The target is a DUF1364 domain-containing protein.

Target sequence: MIKSKKIRESARGEDCTLRVSANCQDGETVVFCHLNTWFRGVGLKSPDLFGVYACYECHLLLDKSQVEFQDQLRALTETQMKLYDKGLLVVK

Starting binder sequence: GFREKFKKIAKKFVKKNIKTKAELAEIQEDMVDDATDLADEMKDDDDDDDDDDEIKKQVLAMAAAVNLVLIAAFNGNGSDPTVELVD

Folding the sequences together gives this model.
Amino acid sequence: MIKSKKIRESARGEDCTLRVSANCQDGETVVFCHLNTWFRGVGLKSPDLFGVYACYECHLLLDKSQVEFQDQLRALTETQMKLYDKGLLVVK
Amino acid sequence: GFREKFKKIAKKFVKKNIKTKAELAEIQEDMVDDATDLADEMKDDDDDDDDDDEIKKQVLAMAAAVNLVLIAAFNGNGSDPTVELVD
Repeated sequence: MIKSKKIRESARGEDCTLRVSANCQDGETVVFCHLNTWFRGVGLKSPDLFGVYACYECHLLLDKSQVEFQDQLRALTETQMKLYDKGLLVVK
Repeated sequence: GFREKFKKIAKKFVKKNIKTKAELAEIQEDMVDDATDLADEMKDDDDDDDDDDEIKKQVLAMAAAVNLVLIAAFNGNGSDPTVELVD
């Protein structure tokens, strides 16, 4: 479950970071979705740190475990950078 | 072991100054490549899908943590920065 309403809403109109489906579409269908990861007990307290902006078609592939691991990692770094640029990931 | 290989990847974020987004992106690409190689290398010990999932989960957690340190280094505030999500 996405914990931050601001982060969920930030996906509206964004670029898909996975970009793996032949029908990949930026914008209207892009949502913030979590990668399947081990986050308890590692000092990272929010599952929203492990999310990617993904369009509907790429999100379906991710749910079916059909996205290559390298693409998941790349999408994670791109999404965190976008969150930083938007002020939703803040360095204190 | 995994911890030793993880430490080698983590050493790349010891850099003190990342001045441009182009530098940051290049380091992130290198980190992604190294993390992918680590996940592939650890797979050699077992071909059971459950073990492969566990390795990928650990590498993802490591990569996320390393990327946050890289973003903090890019921010360049010069003191013990922490990275937080806006609630």

Every structure and outcome described here is a computed prediction, and none comes from a binding experiment.

## Variant 1

Problem: What does K21->R + T82->H do to the starting binder?

Solution: Predicted binding is stronger, and this variant becomes the reference, the design on which further changes are made. Binder R21 keeps lysine's salt bridge to target D85 and also rests against target M81, as binder I71 now does. H82 only grazes target K92, without threonine's backbone hydrogen bond. The added packing around M81 may explain the gain, but neither change is tested alone.

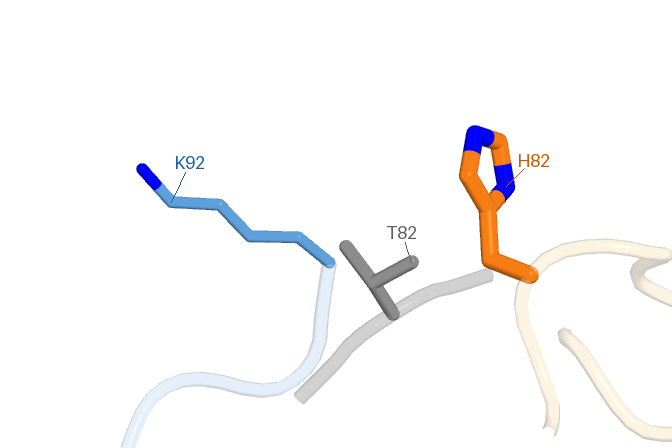
T82->H beside target K92, with the old binder laid onto the new pose, the old side chain gray, the new one orange and the target residue blue. In every panel, a dashed line is a polar contact in that particular model; the text counts only contacts that most of the models share.

## Variant 2

Problem: How does A64->G + H82->P compare with the reference?

Solution: It ranks about the same and is not kept. Glycine removes the methyl group that binder helix 3 sets against target F50, leaving faint contact with target F50, L76 and Q80. Proline in the loop gives up a marginal touch on target K92. Neither lost contact appears essential.

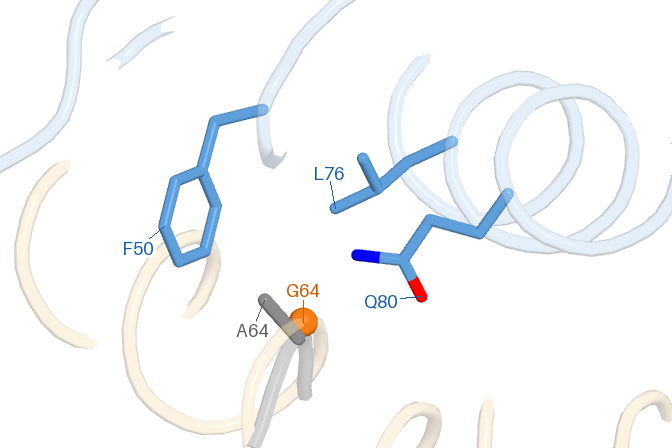
A64->G with target F50, L76 and Q80.

## Variant 3

Problem: What happens with A35->R + A72->L?

Solution: The variant ranks far lower and is dropped. In the reference, binder A35 in helix 2 lies close to target F69 and L73, while A72 in helix 3 sits against target V91. The variant cannot be placed reliably, so its contacts are unknown. A charge beside hydrophobic residues, or crowding at either site, could be responsible.

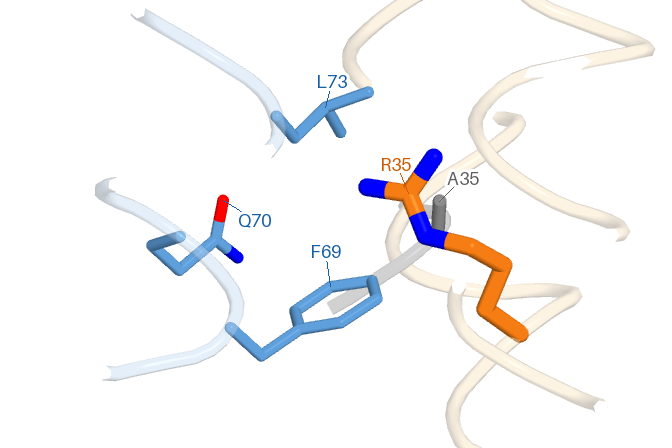
A35->R with target F69, Q70 and L73.

## Variant 4

Problem: What is the effect of A35->L + A61->Y?

Solution: Predicted binding is essentially unchanged, so the reference stays. Binder L35 brushes target F69 and L73, much as alanine does. Y61 in helix 3 reaches target F50 more fully, but binder K57 loses its backbone hydrogen bond with target T37, and binder I71 leaves target Q80. Gains and losses may cancel.

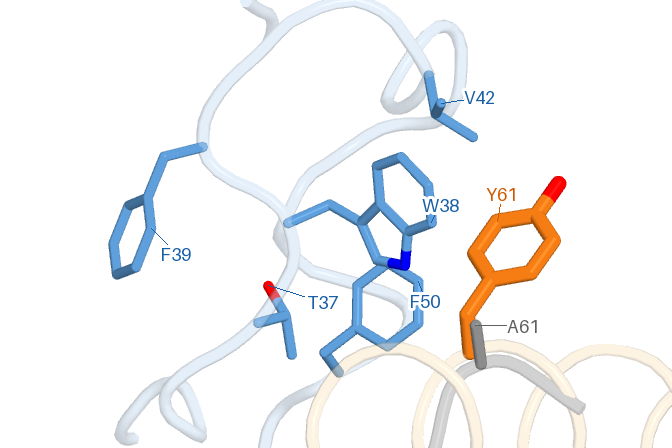
A61->Y among target T37, W38, F39, V42 and F50.

## Variant 5

Problem: How does the binder fare with K56->L + L68->A?

Solution: The modelled interaction gets weaker, and neither helix 3 change is retained. Binder L56 still meets target F69. Alanine at 68, however, gives up leucine's packing against target L49, Q80 and L89, and binder F74 slips off target Y84. An underfilled, largely hydrophobic site is the likely cost.

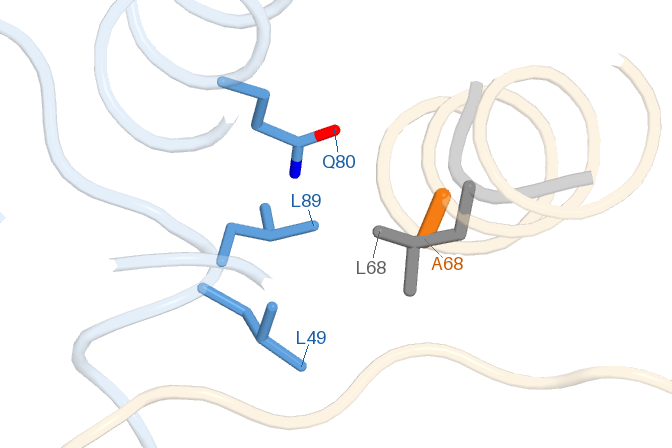
L68->A with target L49, Q80 and L89.

## Variant 6

Problem: Where does R21->D + L60->T rank?

Solution: It ranks lower, leaving the reference in place. Binder D21 loses both the salt bridge to target D85, whose negative charge it now shares, and the contact with target M81. In helix 3, the smaller, polar T60 trades target L35, T37 and F69 for F50 and L73. Binder K57 and F74 also lose contacts, and either change could account for the decline.

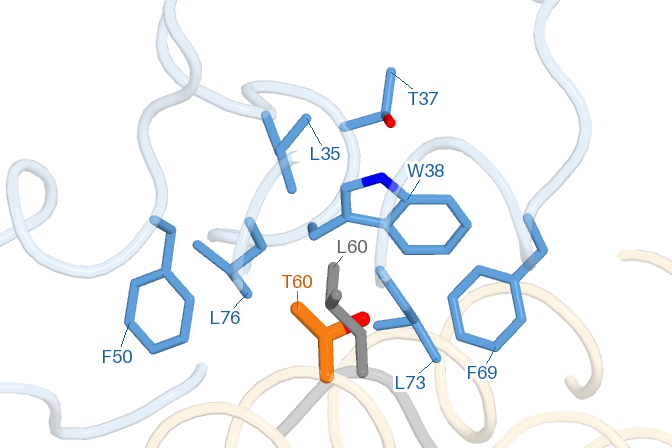
L60->T among target L35, T37, F50, F69 and L73.

## Variant 7

Problem: What follows from K57->I + D80->Q?

Solution: The ranking hardly moves, and the reference stands. Binder K57 lies along target N36, T37 and W38, with a backbone hydrogen bond to T37, whereas isoleucine settles against target F39. One set of contacts may substitute for the other. Binder loop position 80 has no lasting contact in either form.

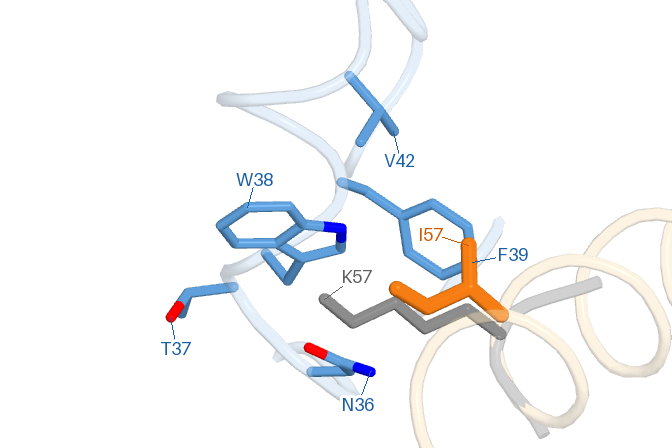
K57->I with target N36, T37, W38, F39 and V42.

## Variant 8

Problem: How does the interface respond to A39->M + N77->W?

Solution: The modelled interaction holds level, and the pair is set aside. Binder M39 in helix 2 leans on target F69 just as alanine does, while W77 in the loop loses a faint contact with target V91. Binder A35 and A63 gain packing, but binder L68 parts from target L89. The extra bulk brings no evident benefit.

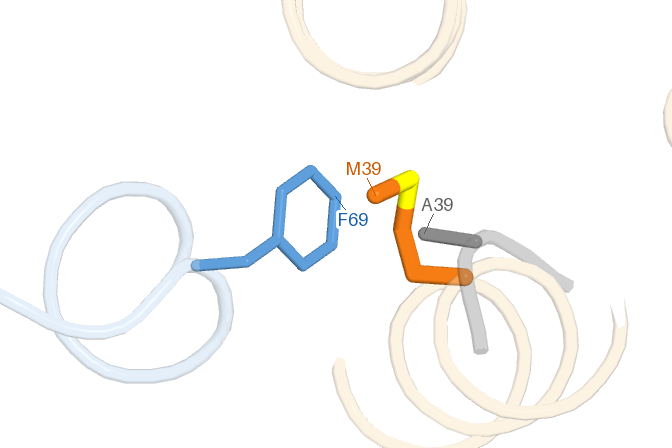
A39->M beside target F69.

## Variant 9

Problem: What does Q28->W + T36->Q do in helix 2?

Solution: Predicted binding is far weaker, and the variant is discarded. In the reference, binder Q28 lies against target T77 and M81, and binder T36 against target Q70. Both replacements are larger and might keep the helix from seating, but there is no dependable model of the complex to check this against.

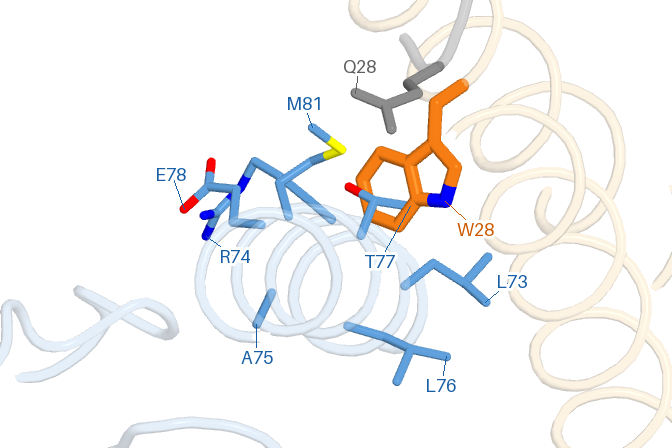
Q28->W, laid onto the reference pose, near target L73, R74, T77, E78 and M81.

## Variant 10

Problem: What is predicted for R21->K + A39->Y?

Solution: It ranks alongside the reference, which is retained. Binder K21 preserves the salt bridge to target D85 but lets go of target M81. Y39 stays on target F69, and binder T36 and A63 gain packing on target F69 and L73, respectively. Either positive residue may suffice at 21, though the added contacts could mask a loss.

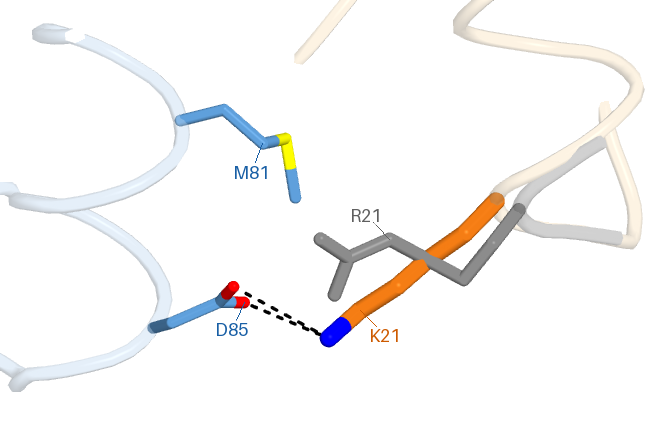
R21->K with target M81 and D85.

## Variant 11

Problem: How does K57->M + F74->Y affect predicted binding?

Solution: It stays about the same, and neither change is adopted. Binder M57 keeps contact with target T37 and W38, without the backbone hydrogen bond. Y74 in helix 3 meets target Y84 as phenylalanine does. Similar shapes probably make both changes tolerable, even though binder I71 and A72 shed some packing.

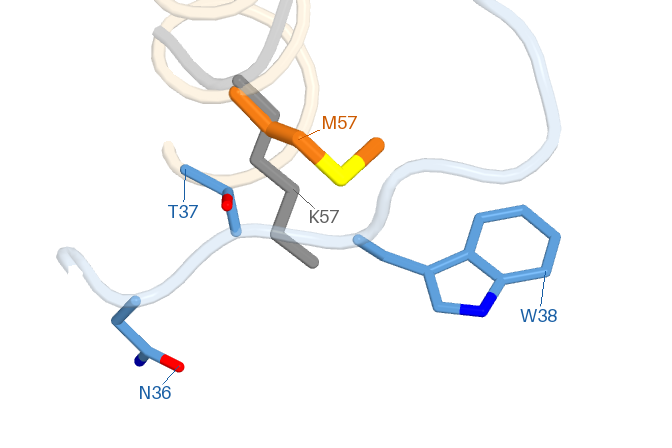
K57->M with target N36, T37 and W38.

## Variant 12

Problem: What comes of D33->L + N75->W?

Solution: The modelled interaction gets much weaker, so the reference is unchanged. Leucine in helix 2 cannot make binder D33's hydrogen bond to target Q70. W75 in helix 3 covers target Y84 and V91 but loses asparagine's hydrogen bond to Y84, and binder F74 also leaves that ring. The missing Q70 bond, tryptophan's bulk or both may be to blame.

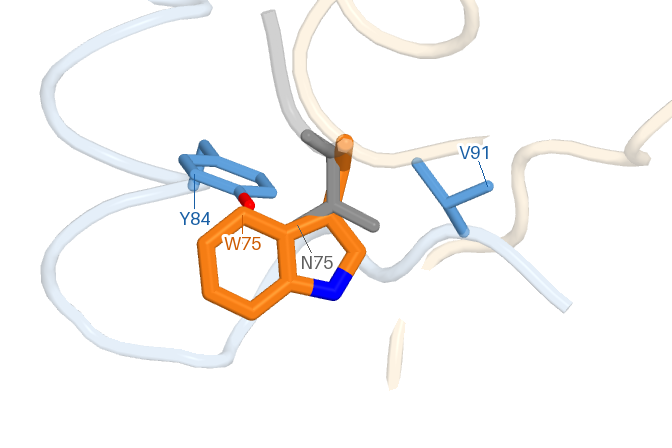
N75->W with target Y84 and V91.

## Variant 13

Problem: How does A35->N + L68->Y turn out?

Solution: It ranks lower and is not carried forward. Binder Y68 keeps leucine's partners, reaches target L44, and hydrogen-bonds to target Q80 and the backbone of target L49. N35 only skims target F69 and L73. These richer contacts do not explain the decline, although burying polar groups may cost more than the new bonds return.

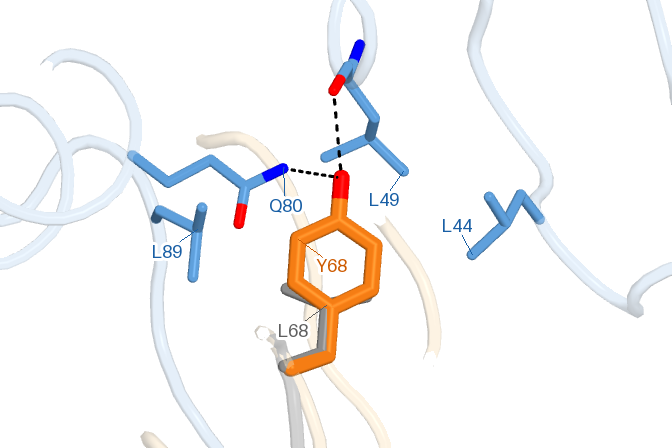
L68->Y with target L44, L49, Q80 and L89.

## Variant 14

Problem: What results from R21->Q + I71->T?

Solution: Predicted binding weakens sharply, and the pair is rejected. Glutamine removes the charge that pairs with target D85. Threonine puts a smaller, polar group where binder I71 in helix 3 nestles against target Q80, M81 and Y84. Both could loosen the hold on this target helix, but the modelled arrangement is too uncertain to show it.

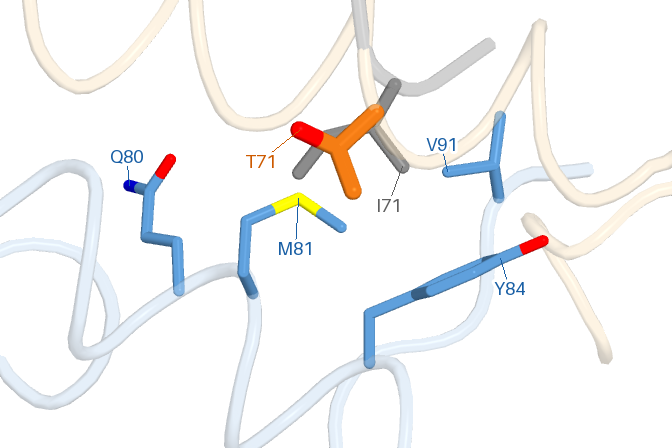
I71->T, laid onto the reference pose, with target Q80, M81, Y84 and V91.

## Variant 15

Problem: Where does V59->L + L68->E leave the design?

Solution: It ranks far below the reference and is abandoned, with no trustworthy placement on the target. In the reference, binder V59 touches target F69, and binder L68 fits among target L49, Q80 and L89. Burying glutamate's charge between those leucines is a plausible cause, though the larger L59 may contribute.

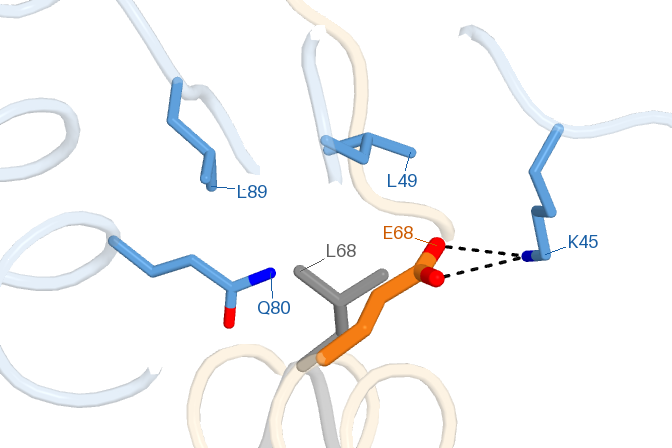
L68->E with target K45, L49, Q80 and L89.

## Variant 16

Problem: What happens when helix 3 carries A61->H + F74->I?

Solution: Predicted binding is weaker, and the reference remains. Binder H61 gains packing on target F39 and F50, while binder K57 loses its backbone hydrogen bond with target T37. I74 no longer reaches target Y84. Since earlier variants tolerate tyrosine at either 61 or 74, losing the aromatic ring at 74 is the likelier cause.

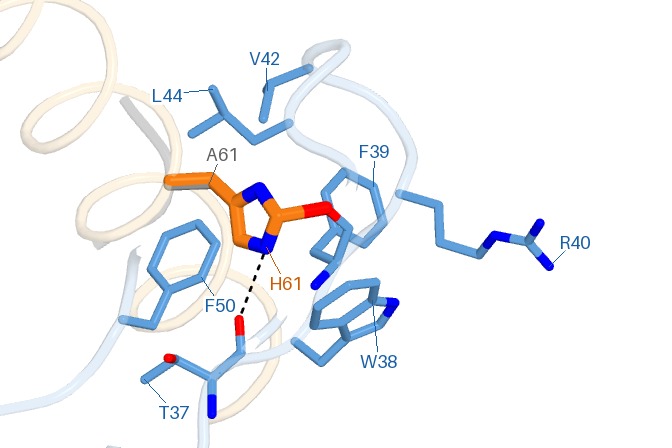
A61->H among target T37, W38, F39, V42 and F50.

## Variant 17

Problem: How does K57->Q + A64->G rank?

Solution: It comes out roughly even and is not taken up. Of lysine's partners, binder Q57 retains only target W38, and G64 again makes just glancing contact with target F50, L76 and Q80. Together with earlier variants, this suggests that neither original side chain is critical.

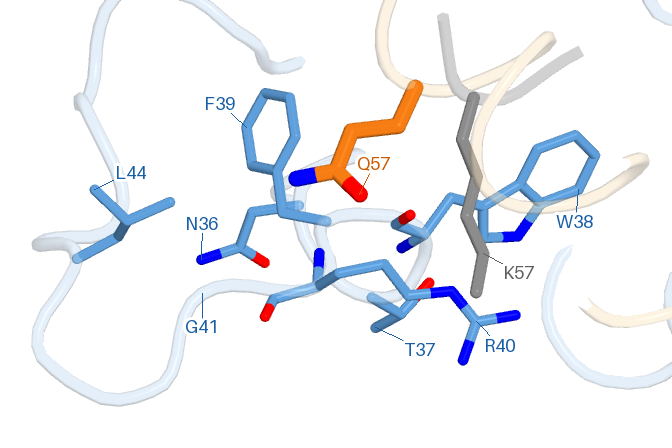
K57->Q with target N36, T37, W38 and F39.

## Variant 18

Problem: What is the outcome of N75->A + D87->Q?

Solution: The modelled interaction gets stronger, and this variant becomes the reference. Binder A75 gives up the hydrogen bond to target Y84 but tucks against target Y84 and V91. At the binder's C terminus, Q87 lightly touches target K3, S4 and K6, where aspartate has no stable contact.

Binder A35 and T36 gain packing on target F69, and binder A63 on target L73, while binder K57, L68 and A72 lose some contacts. A small nonpolar residue may suit position 75, since bulky tryptophan meets the same partners in a variant that ranks far lower. Still, the share owed to Q87 is unknown.

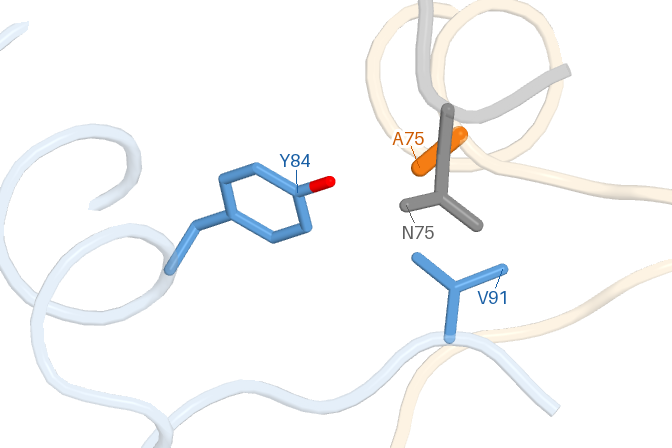
N75->A with target Y84 and V91.

## Variant 19

Problem: How does K57->Q + Q58->E compare with this reference?

Solution: Predicted binding is much the same, so neither change is kept. Binder Q57 touches target N36, T37 and W38, where lysine now meets only N36. Next to it in helix 3, E58 rests on target W38 as the similarly shaped glutamine does. The shift toward negative charge seems to matter little here.

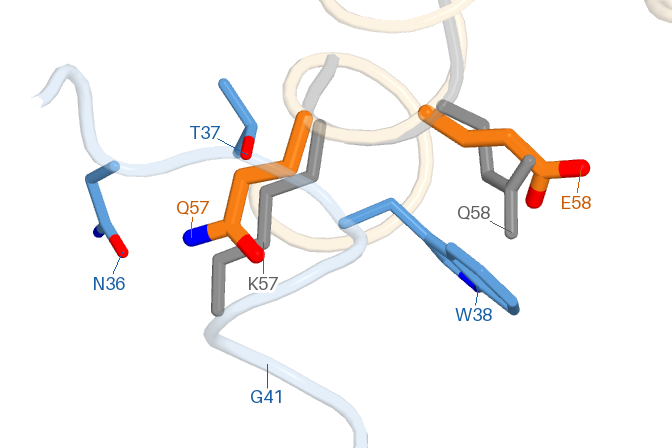
K57->Q + Q58->E with target N36, T37, W38 and G41.

## What the predictions favor

The best design overall is variant 18, which carries K21->R + T82->H + N75->A + D87->Q. It ranks higher than the starting binder, and its interface is modelled with confidence.

Final binder sequence: GFREKFKKIAKKFVKKNIKTRAELAEIQEDMVDDATDLADEMKDDDDDDDDDDEIKKQVLAMAAAVNLVLIAAFAGNGSDPHVELVQ

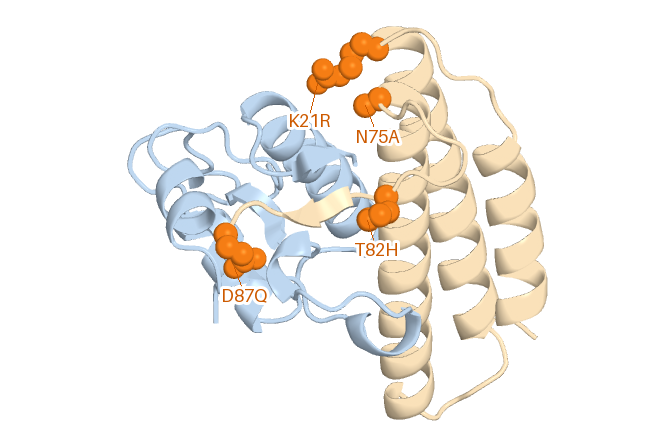
The whole final complex, with the target pale blue, the binder pale orange and the side chains that differ from the start as orange spheres.

The predictions favor a hydrophobic face on binder helix 3: L60 against target L35, F69 and L73, L68 against target L49 and Q80, and I71 against target Q80, M81 and Y84. They also favor a positive residue at binder 21 for target D85, a small one at 75 and probably an aromatic one at 74, although F74 makes no firm contact in the final model. Because the changes come in pairs, each preference is an inference.

The final model also retains hydrogen bonds from binder D33 and N67 to target Q70 and Q80, respectively. Binder residues 83 to 86, which are never varied, run alongside target L88 to K92, with backbone hydrogen bonds between the chains.

Binder positions 39 and 57 accept varied side chains, and 64 tolerates glycine. The predictions argue against small or polar residues at binder 60, 68 and 71, a charge at 35 or 68, and loss of the positive charge at 21. Added bulk at 28, 36, 72 or 75 and removal of the D33 hydrogen bond also appear only in variants that rank far lower.